# Reviewing a minibinder against an ArsR family transcriptional regulator

The starting design is a 67-residue minibinder that lays its first helix across a largely helical surface of the target, an ArsR family transcriptional regulator.

Target sequence: MSFADLVTADIRLVILKALAEDQGYSANESILQEILGLFGHTVTRDRVRTELGWLEEQGLVTVGDTAGIKVARITGRGIDVSTGAARVDGIKRPRPRA

Starting design: SLSDISEDEKYALLRALMQHVKKLFAIKEKNAGDPEKARAEKRKVLDEYVAKYPDHAALYEHPFKSV

A model of the two together, with the target as the first chain:
């Protein structure tokens, strides 16, 4: 697994965990871009959109568009992946809670 | 950076961070055209966050300037 693959897998987990921790289980791309930056991932808007599209293809989020801004909402399966109850290749496995 | 804290603390931060970042974006949207008022409200929110979550101190100086 390449370093780029590890970074991508971590970005995807951060996105899922952010959406899962949100009170409304959703966030727009600007919120997610900011959160990723706080976790050490400086990414473009296009990169966020790419990973949201990939997560939607896996059935882990749904992606809407509000006034030209992408809004992601996590699915039940997405929550299960975020906690480790389900696994998807290409997403970092979350650590068990201590 | 967040790399200096445990995995559990990192994701506990995430719940608080999502609430905080959304609040800052809402202040920006609410005050579009009055940047001085936006800055004043943003500062108040940051001070309250710091008071509530003092172990999040690494975030004070950097992460929210772009919001």

Binder Leu14, Met18, Val21 and Phe25 cover a hydrophobic patch formed by target Ala18, Ile31, Ile35 and Phe39. Beside it, binder Arg15 and Lys22 form salt bridges with target Glu21 and Asp22, respectively. The binder's third helix reaches target Glu34 and Leu38.

All structures here are computer models, and all binding effects are predicted from them rather than measured. Each step edits the template, meaning the best design so far, and is compared with it.

## 1. Asp8Ser and Arg15Pro

Binder Asp8 grazes target Arg97 and Ala98, while binder Arg15 pairs with target Glu21. With both replaced, the design is expected to be a stronger binder, and it becomes the template. Ser8 has no steady contact, and Pro15 rests against target Glu21 without a salt bridge. The contacts do not explain the gain, especially as proline usually strains a helix.

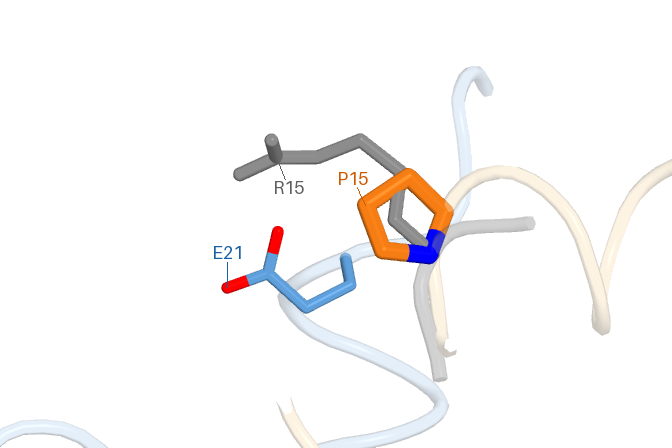
Arg15Pro beside target Glu21, with the old side chain gray, the new one orange and the target blue. In every panel, a dashed line is a polar contact in that particular model; some don't hold up in repeat predictions, and the text doesn't count them.

## 2. Lys22Gln and Phe25Pro

Besides pairing with target Asp22, binder Lys22 hydrogen-bonds to the target's Ser26 backbone and touches its Ala27 and Ile31. Binder Phe25 covers target Ser30, Ile31 and Glu34. A much weaker binder is expected, and it cannot be placed reliably. Losing the charge, losing the ring and disturbing the helix could all contribute.

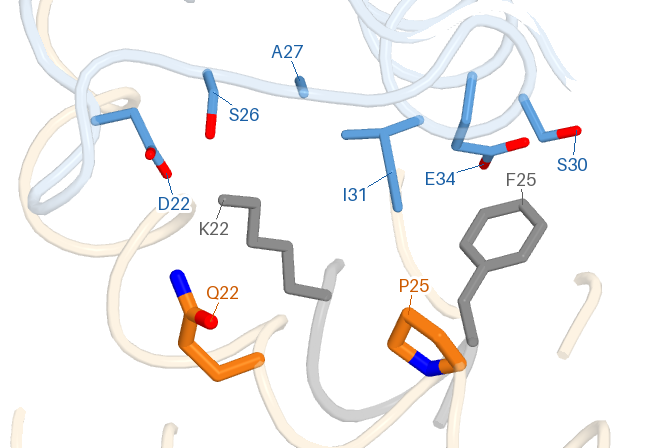
Phe25Pro and Lys22Gln, laid onto the template's pose, near target Asp22, Ser30 and Ile31.

## 3. Leu14Ile and Lys22Gln

Binder Leu14 sits among target Lys17, Ala18, Glu21 and Phe39, and binder Lys22 pairs with target Asp22. This variant is expected to bind much more weakly. Ile14 keeps the same neighbours, whereas Gln22 makes only a hydrogen bond to target Asp22. The lost lysine interactions are the likelier cause, though neither edit is isolated.

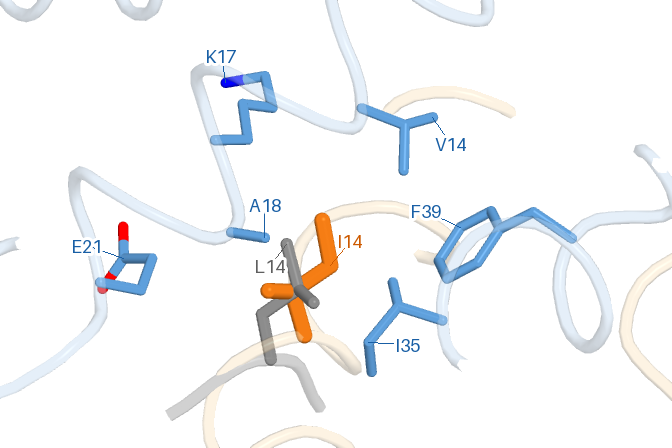
Leu14Ile among target Lys17, Ala18, Glu21 and Phe39.

## 4. Leu14Phe and His62Trp

Larger aromatics replace binder Leu14, which lies against target Ala18 and Phe39, and binder His62, which skims target Leu38 from the third helix. The prediction is a weaker binder. Phe14 additionally reaches target Ile35, Trp62 finds no lasting partner, and binder Met18 loses target Ile31. Extra bulk may unsettle the neighbouring packing.

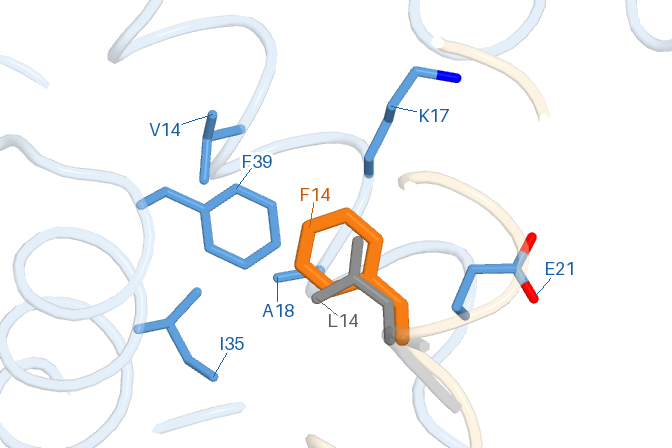
Leu14Phe near target Ala18, Ile35 and Phe39.

## 5. Pro15Arg and Lys22Tyr

Binder Pro15, touching target Glu21, reverts to arginine, while tyrosine replaces the lysine paired with target Asp22. Expected binding falls sharply. Arg15 regains its salt bridge, and Tyr22 hydrogen-bonds to target Asp22 and touches target Ile31. The restored bridge apparently cannot make up for what binder Lys22 provides.

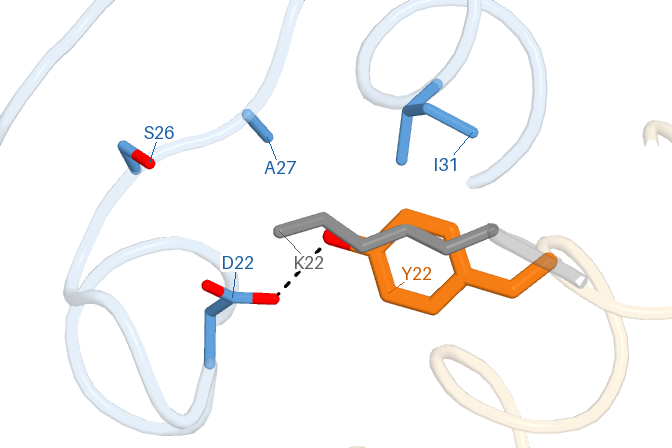
Lys22Tyr with target Asp22, Ser26, Ala27 and Ile31.

## 6. Lys10Asn and Met18Trp

Binder Lys10 leans on target Phe39, and binder Met18 nestles among target Ala18, Asp22, Ile31 and Ile35. Together the edits give a much weaker predicted binder. Asn10 keeps its neighbour, and Trp18 spreads wider and hydrogen-bonds to target Asp22. However, the binder shifts and its Glu7 loses a salt bridge to target Lys92, suggesting that tryptophan is too large for the original fit.

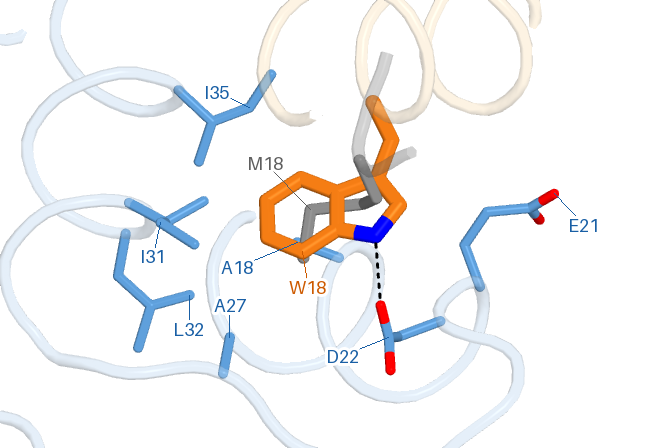
Met18Trp among target Ala18, Asp22, Ile31 and Ile35.

## 7. Ser8Arg and Phe25Leu

Binder Ser8 has no steady partner, while binder Phe25 lies over target Ser30, Ile31 and Glu34. The edited design is expected to be a weaker binder. Arg8 stays free and Leu25 meets the same residues, but binder Lys22 loses target Ser26 and Ala27. The phenyl ring may help seat this end of the helix.

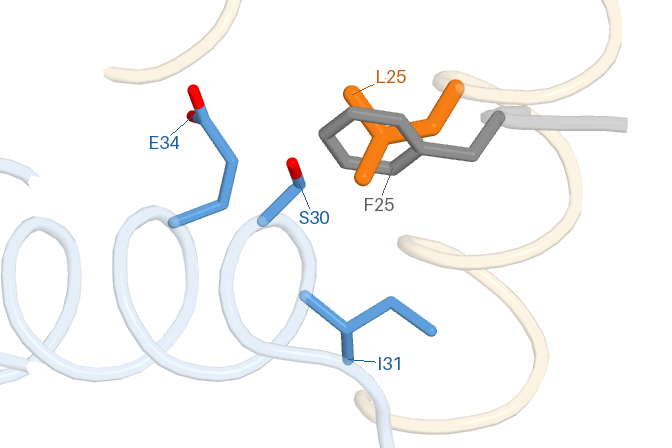
Phe25Leu against target Ser30, Ile31 and Glu34.

## 8. Tyr11His and Lys22Met

Binder Tyr11 contacts target Val14, Lys17 and Phe39, and binder Lys22 links target Asp22 and Ser26. Much weaker binding is predicted. His11 touches target Leu13 and Lys17, while Met22 only brushes target Asp22. Methionine has much of lysine's length but no charged tip, which probably matters, and the smaller ring at position 11 may cost packing too.

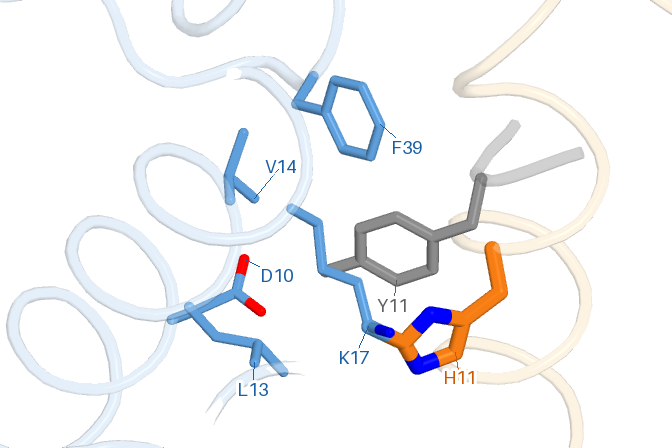
Tyr11His near target Leu13, Val14, Lys17 and Phe39.

## 9. Tyr11His and Met18Arg

Histidine again replaces the tyrosine beside target Val14 and Phe39, and arginine replaces binder Met18, which touches target Ala18, Ile31 and Ile35. The result is expected to be a far weaker binder, with no dependable placement. Although target Asp22 is nearby, burying a charge among these hydrophobic residues is plausibly costly.

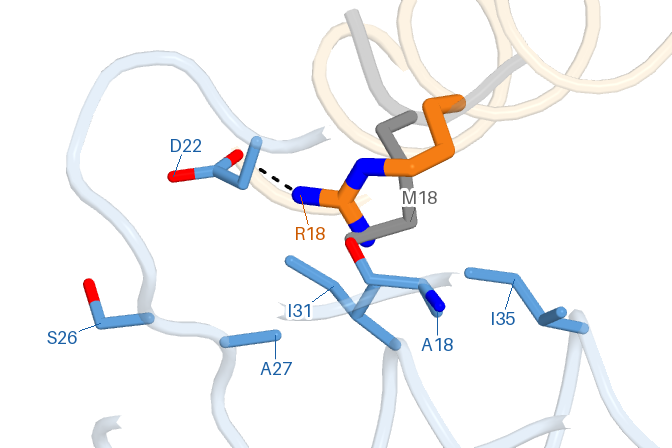
Met18Arg with target Ala18, Asp22, Ile31 and Ile35.

## 10. Met18Arg and Lys22Arg

Binder Met18 and Lys22, a helical turn apart, both contact target Asp22 and Ile31. With arginine at each, predicted binding is much weaker, and the arrangement of the complex is uncertain. Charge at position 18 may again be responsible, so whether arginine alone could replace Lys22 remains open.

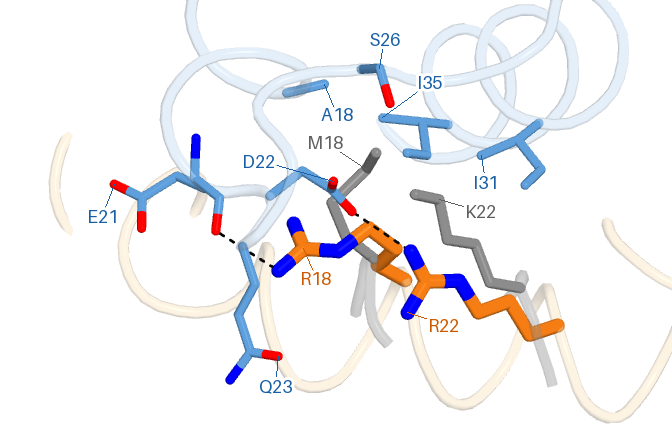
Met18Arg and Lys22Arg around target Glu21, Asp22 and Ile31.

## 11. Leu14Phe and Lys22Ala

This step enlarges binder Leu14, next to target Ala18 and Phe39, and trims binder Lys22, the partner of target Asp22. The variant is expected to be a much weaker binder, and no trustworthy pose emerges. Leu14Phe accompanies a milder loss in step 4, suggesting that removing the lysine adds to the damage.

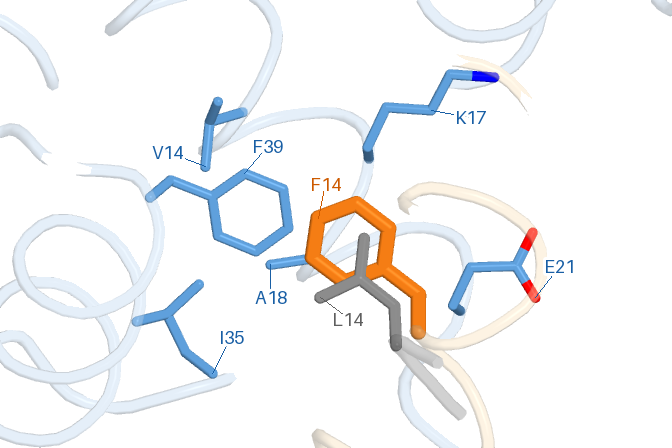
Leu14Phe beside target Lys17, Ala18 and Phe39.

## 12. Lys10Ile and Pro15Tyr

Binder Lys10 rests on target Phe39, and binder Pro15 on target Glu21. Replacing both is expected to weaken binding greatly. The complex is too uncertain for contacts to explain the loss or assign it to either edit.

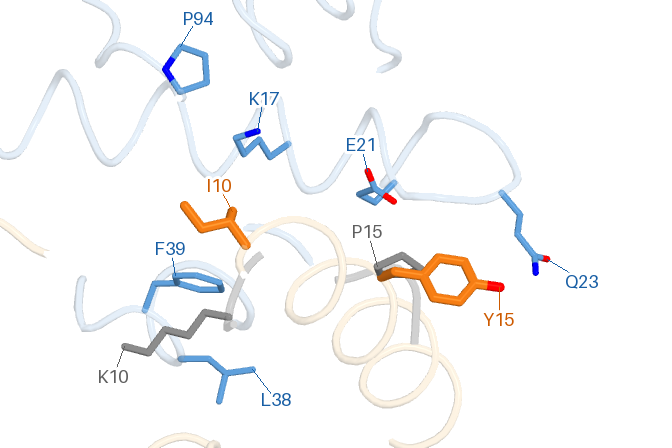
Pro15Tyr and Lys10Ile near target Glu21, Leu38 and Phe39.

## 13. Glu7Arg and Pro63Ala

Binder Glu7, early in the first helix, pairs with target Lys92 but lies near the like charge of target Asp10. Binder Pro63, in the third helix, has no steady contact. This design is expected to be a much stronger binder, and both edits enter the template.

Arg7 forms a salt bridge with target Asp10 and lies against target Phe39, though it is now near the like charge of target Lys92. Ala63 grazes target Glu34 and Leu38. Target Leu38 also gains a backbone hydrogen bond from binder Lys10 and contact with binder Leu59. The new charge pairing and packing plausibly help, but so might freeing the third helix of a proline.

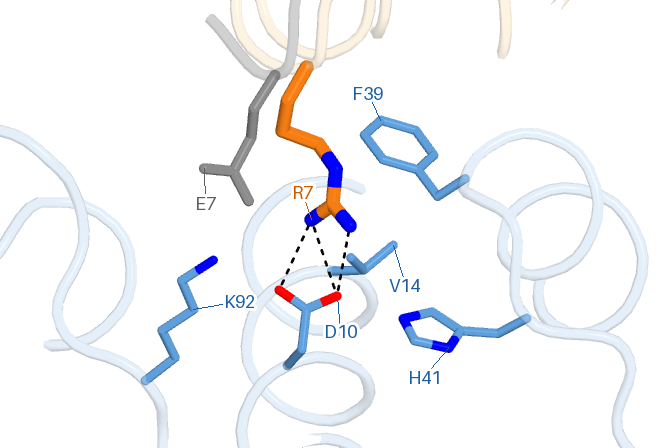
Glu7Arg among target Asp10, Phe39 and Lys92.

## 14. Lys10Arg and Pro15Ala

Binder Lys10 now bonds to the target's Leu38 backbone and touches its Phe39, while binder Pro15 meets target Glu21. Predicted binding is essentially unchanged, so the template stays. Arg10 reproduces both lysine contacts, and Ala15 scarcely reaches target Glu21. Either long, basic side chain seems to suit position 10, and proline appears dispensable at 15.

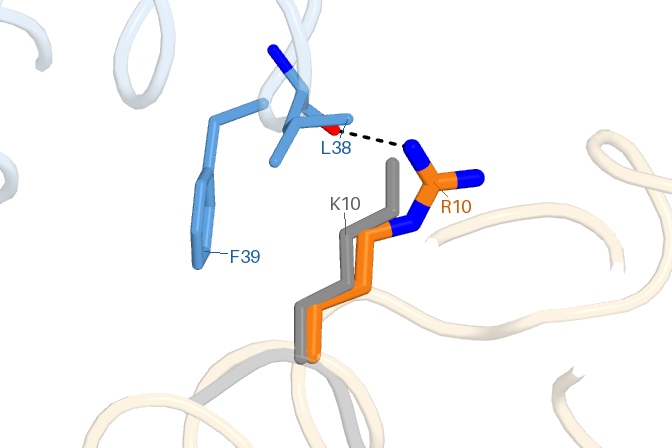
Lys10Arg beside target Leu38 and Phe39.

## 15. Lys10Gln and Leu14Arg

Glutamine replaces the lysine bonded to target Leu38, and arginine replaces the leucine against target Ala18 and Phe39. The expectation is a far weaker binder. The pose moves, Gln10 lacks the backbone bond, and Arg14 merely skims target Glu21. Binder Arg7 and Tyr11 both leave target Phe39. A charge at position 14 probably disrupts this hydrophobic cluster, and the lost bond may add to the cost.

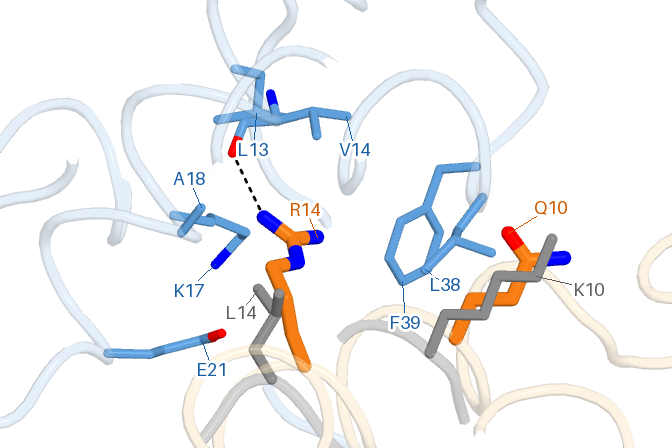
Leu14Arg and Lys10Gln near target Ala18, Glu21, Leu38 and Phe39.

## 16. Gln19Leu and His62Val

Binder Gln19 lightly touches target Gln23, and binder His62 now rests on target Leu38. The variant is expected to bind about as well as the template, which is retained. Leu19 and Val62 keep those contacts, and binder Ala63 settles against target Leu38. Both edited positions appear peripheral enough to tolerate the change.

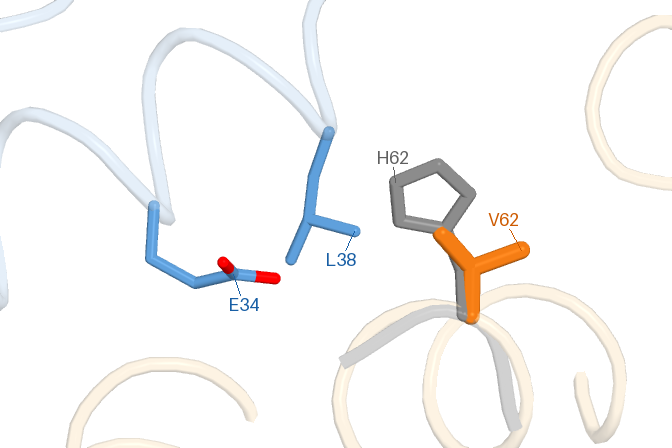
His62Val with target Glu34 and Leu38.

## The resulting design

The best design is the template from step 13, carrying Glu7Arg, Asp8Ser, Arg15Pro and Pro63Ala. It is expected to be a much stronger binder than the starting design, and its interface is modelled with confidence.

Final design: SLSDISRSEKYALLPALMQHVKKLFAIKEKNAGDPEKARAEKRKVLDEYVAKYPDHAALYEHAFKSV

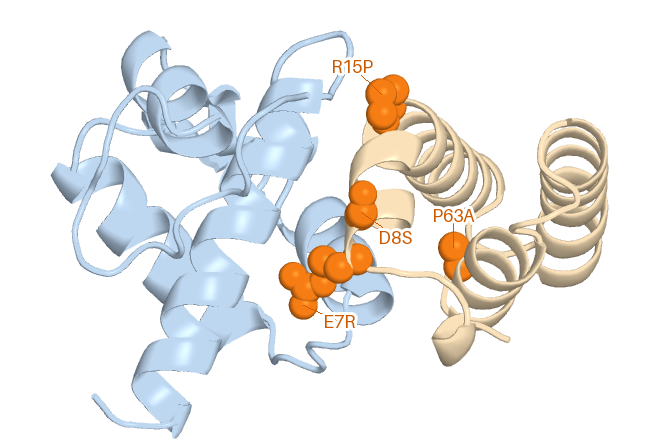
The final complex, with the target pale blue, the binder pale orange and side chains that differ from the start as orange spheres.

## What this target wants

The predictions favor a helix with a closely fitted hydrophobic face and positive charges at either end, although paired edits make each residue's role an inference. Binder Tyr11, Leu14, Met18, Val21 and Phe25 form that face, with medium-sized nonpolar side chains in the middle and aromatic rings outside them.

At one end, the models favor binder Arg7 against target Asp10, with lysine or arginine at binder position 10 reaching the target's Leu38 backbone. At the other, they favor binder Lys22 against target Asp22 and Ser26: every variant lacking it is predicted to bind much more weakly. The third helix adds support at target Glu34 and Leu38, and binder positions 15, 19 and 62 allow some variation.

The predictions argue against removing binder Lys22, putting arginine or bulky rings at positions 14 and 18, and shrinking the aromatics at 11 and 25.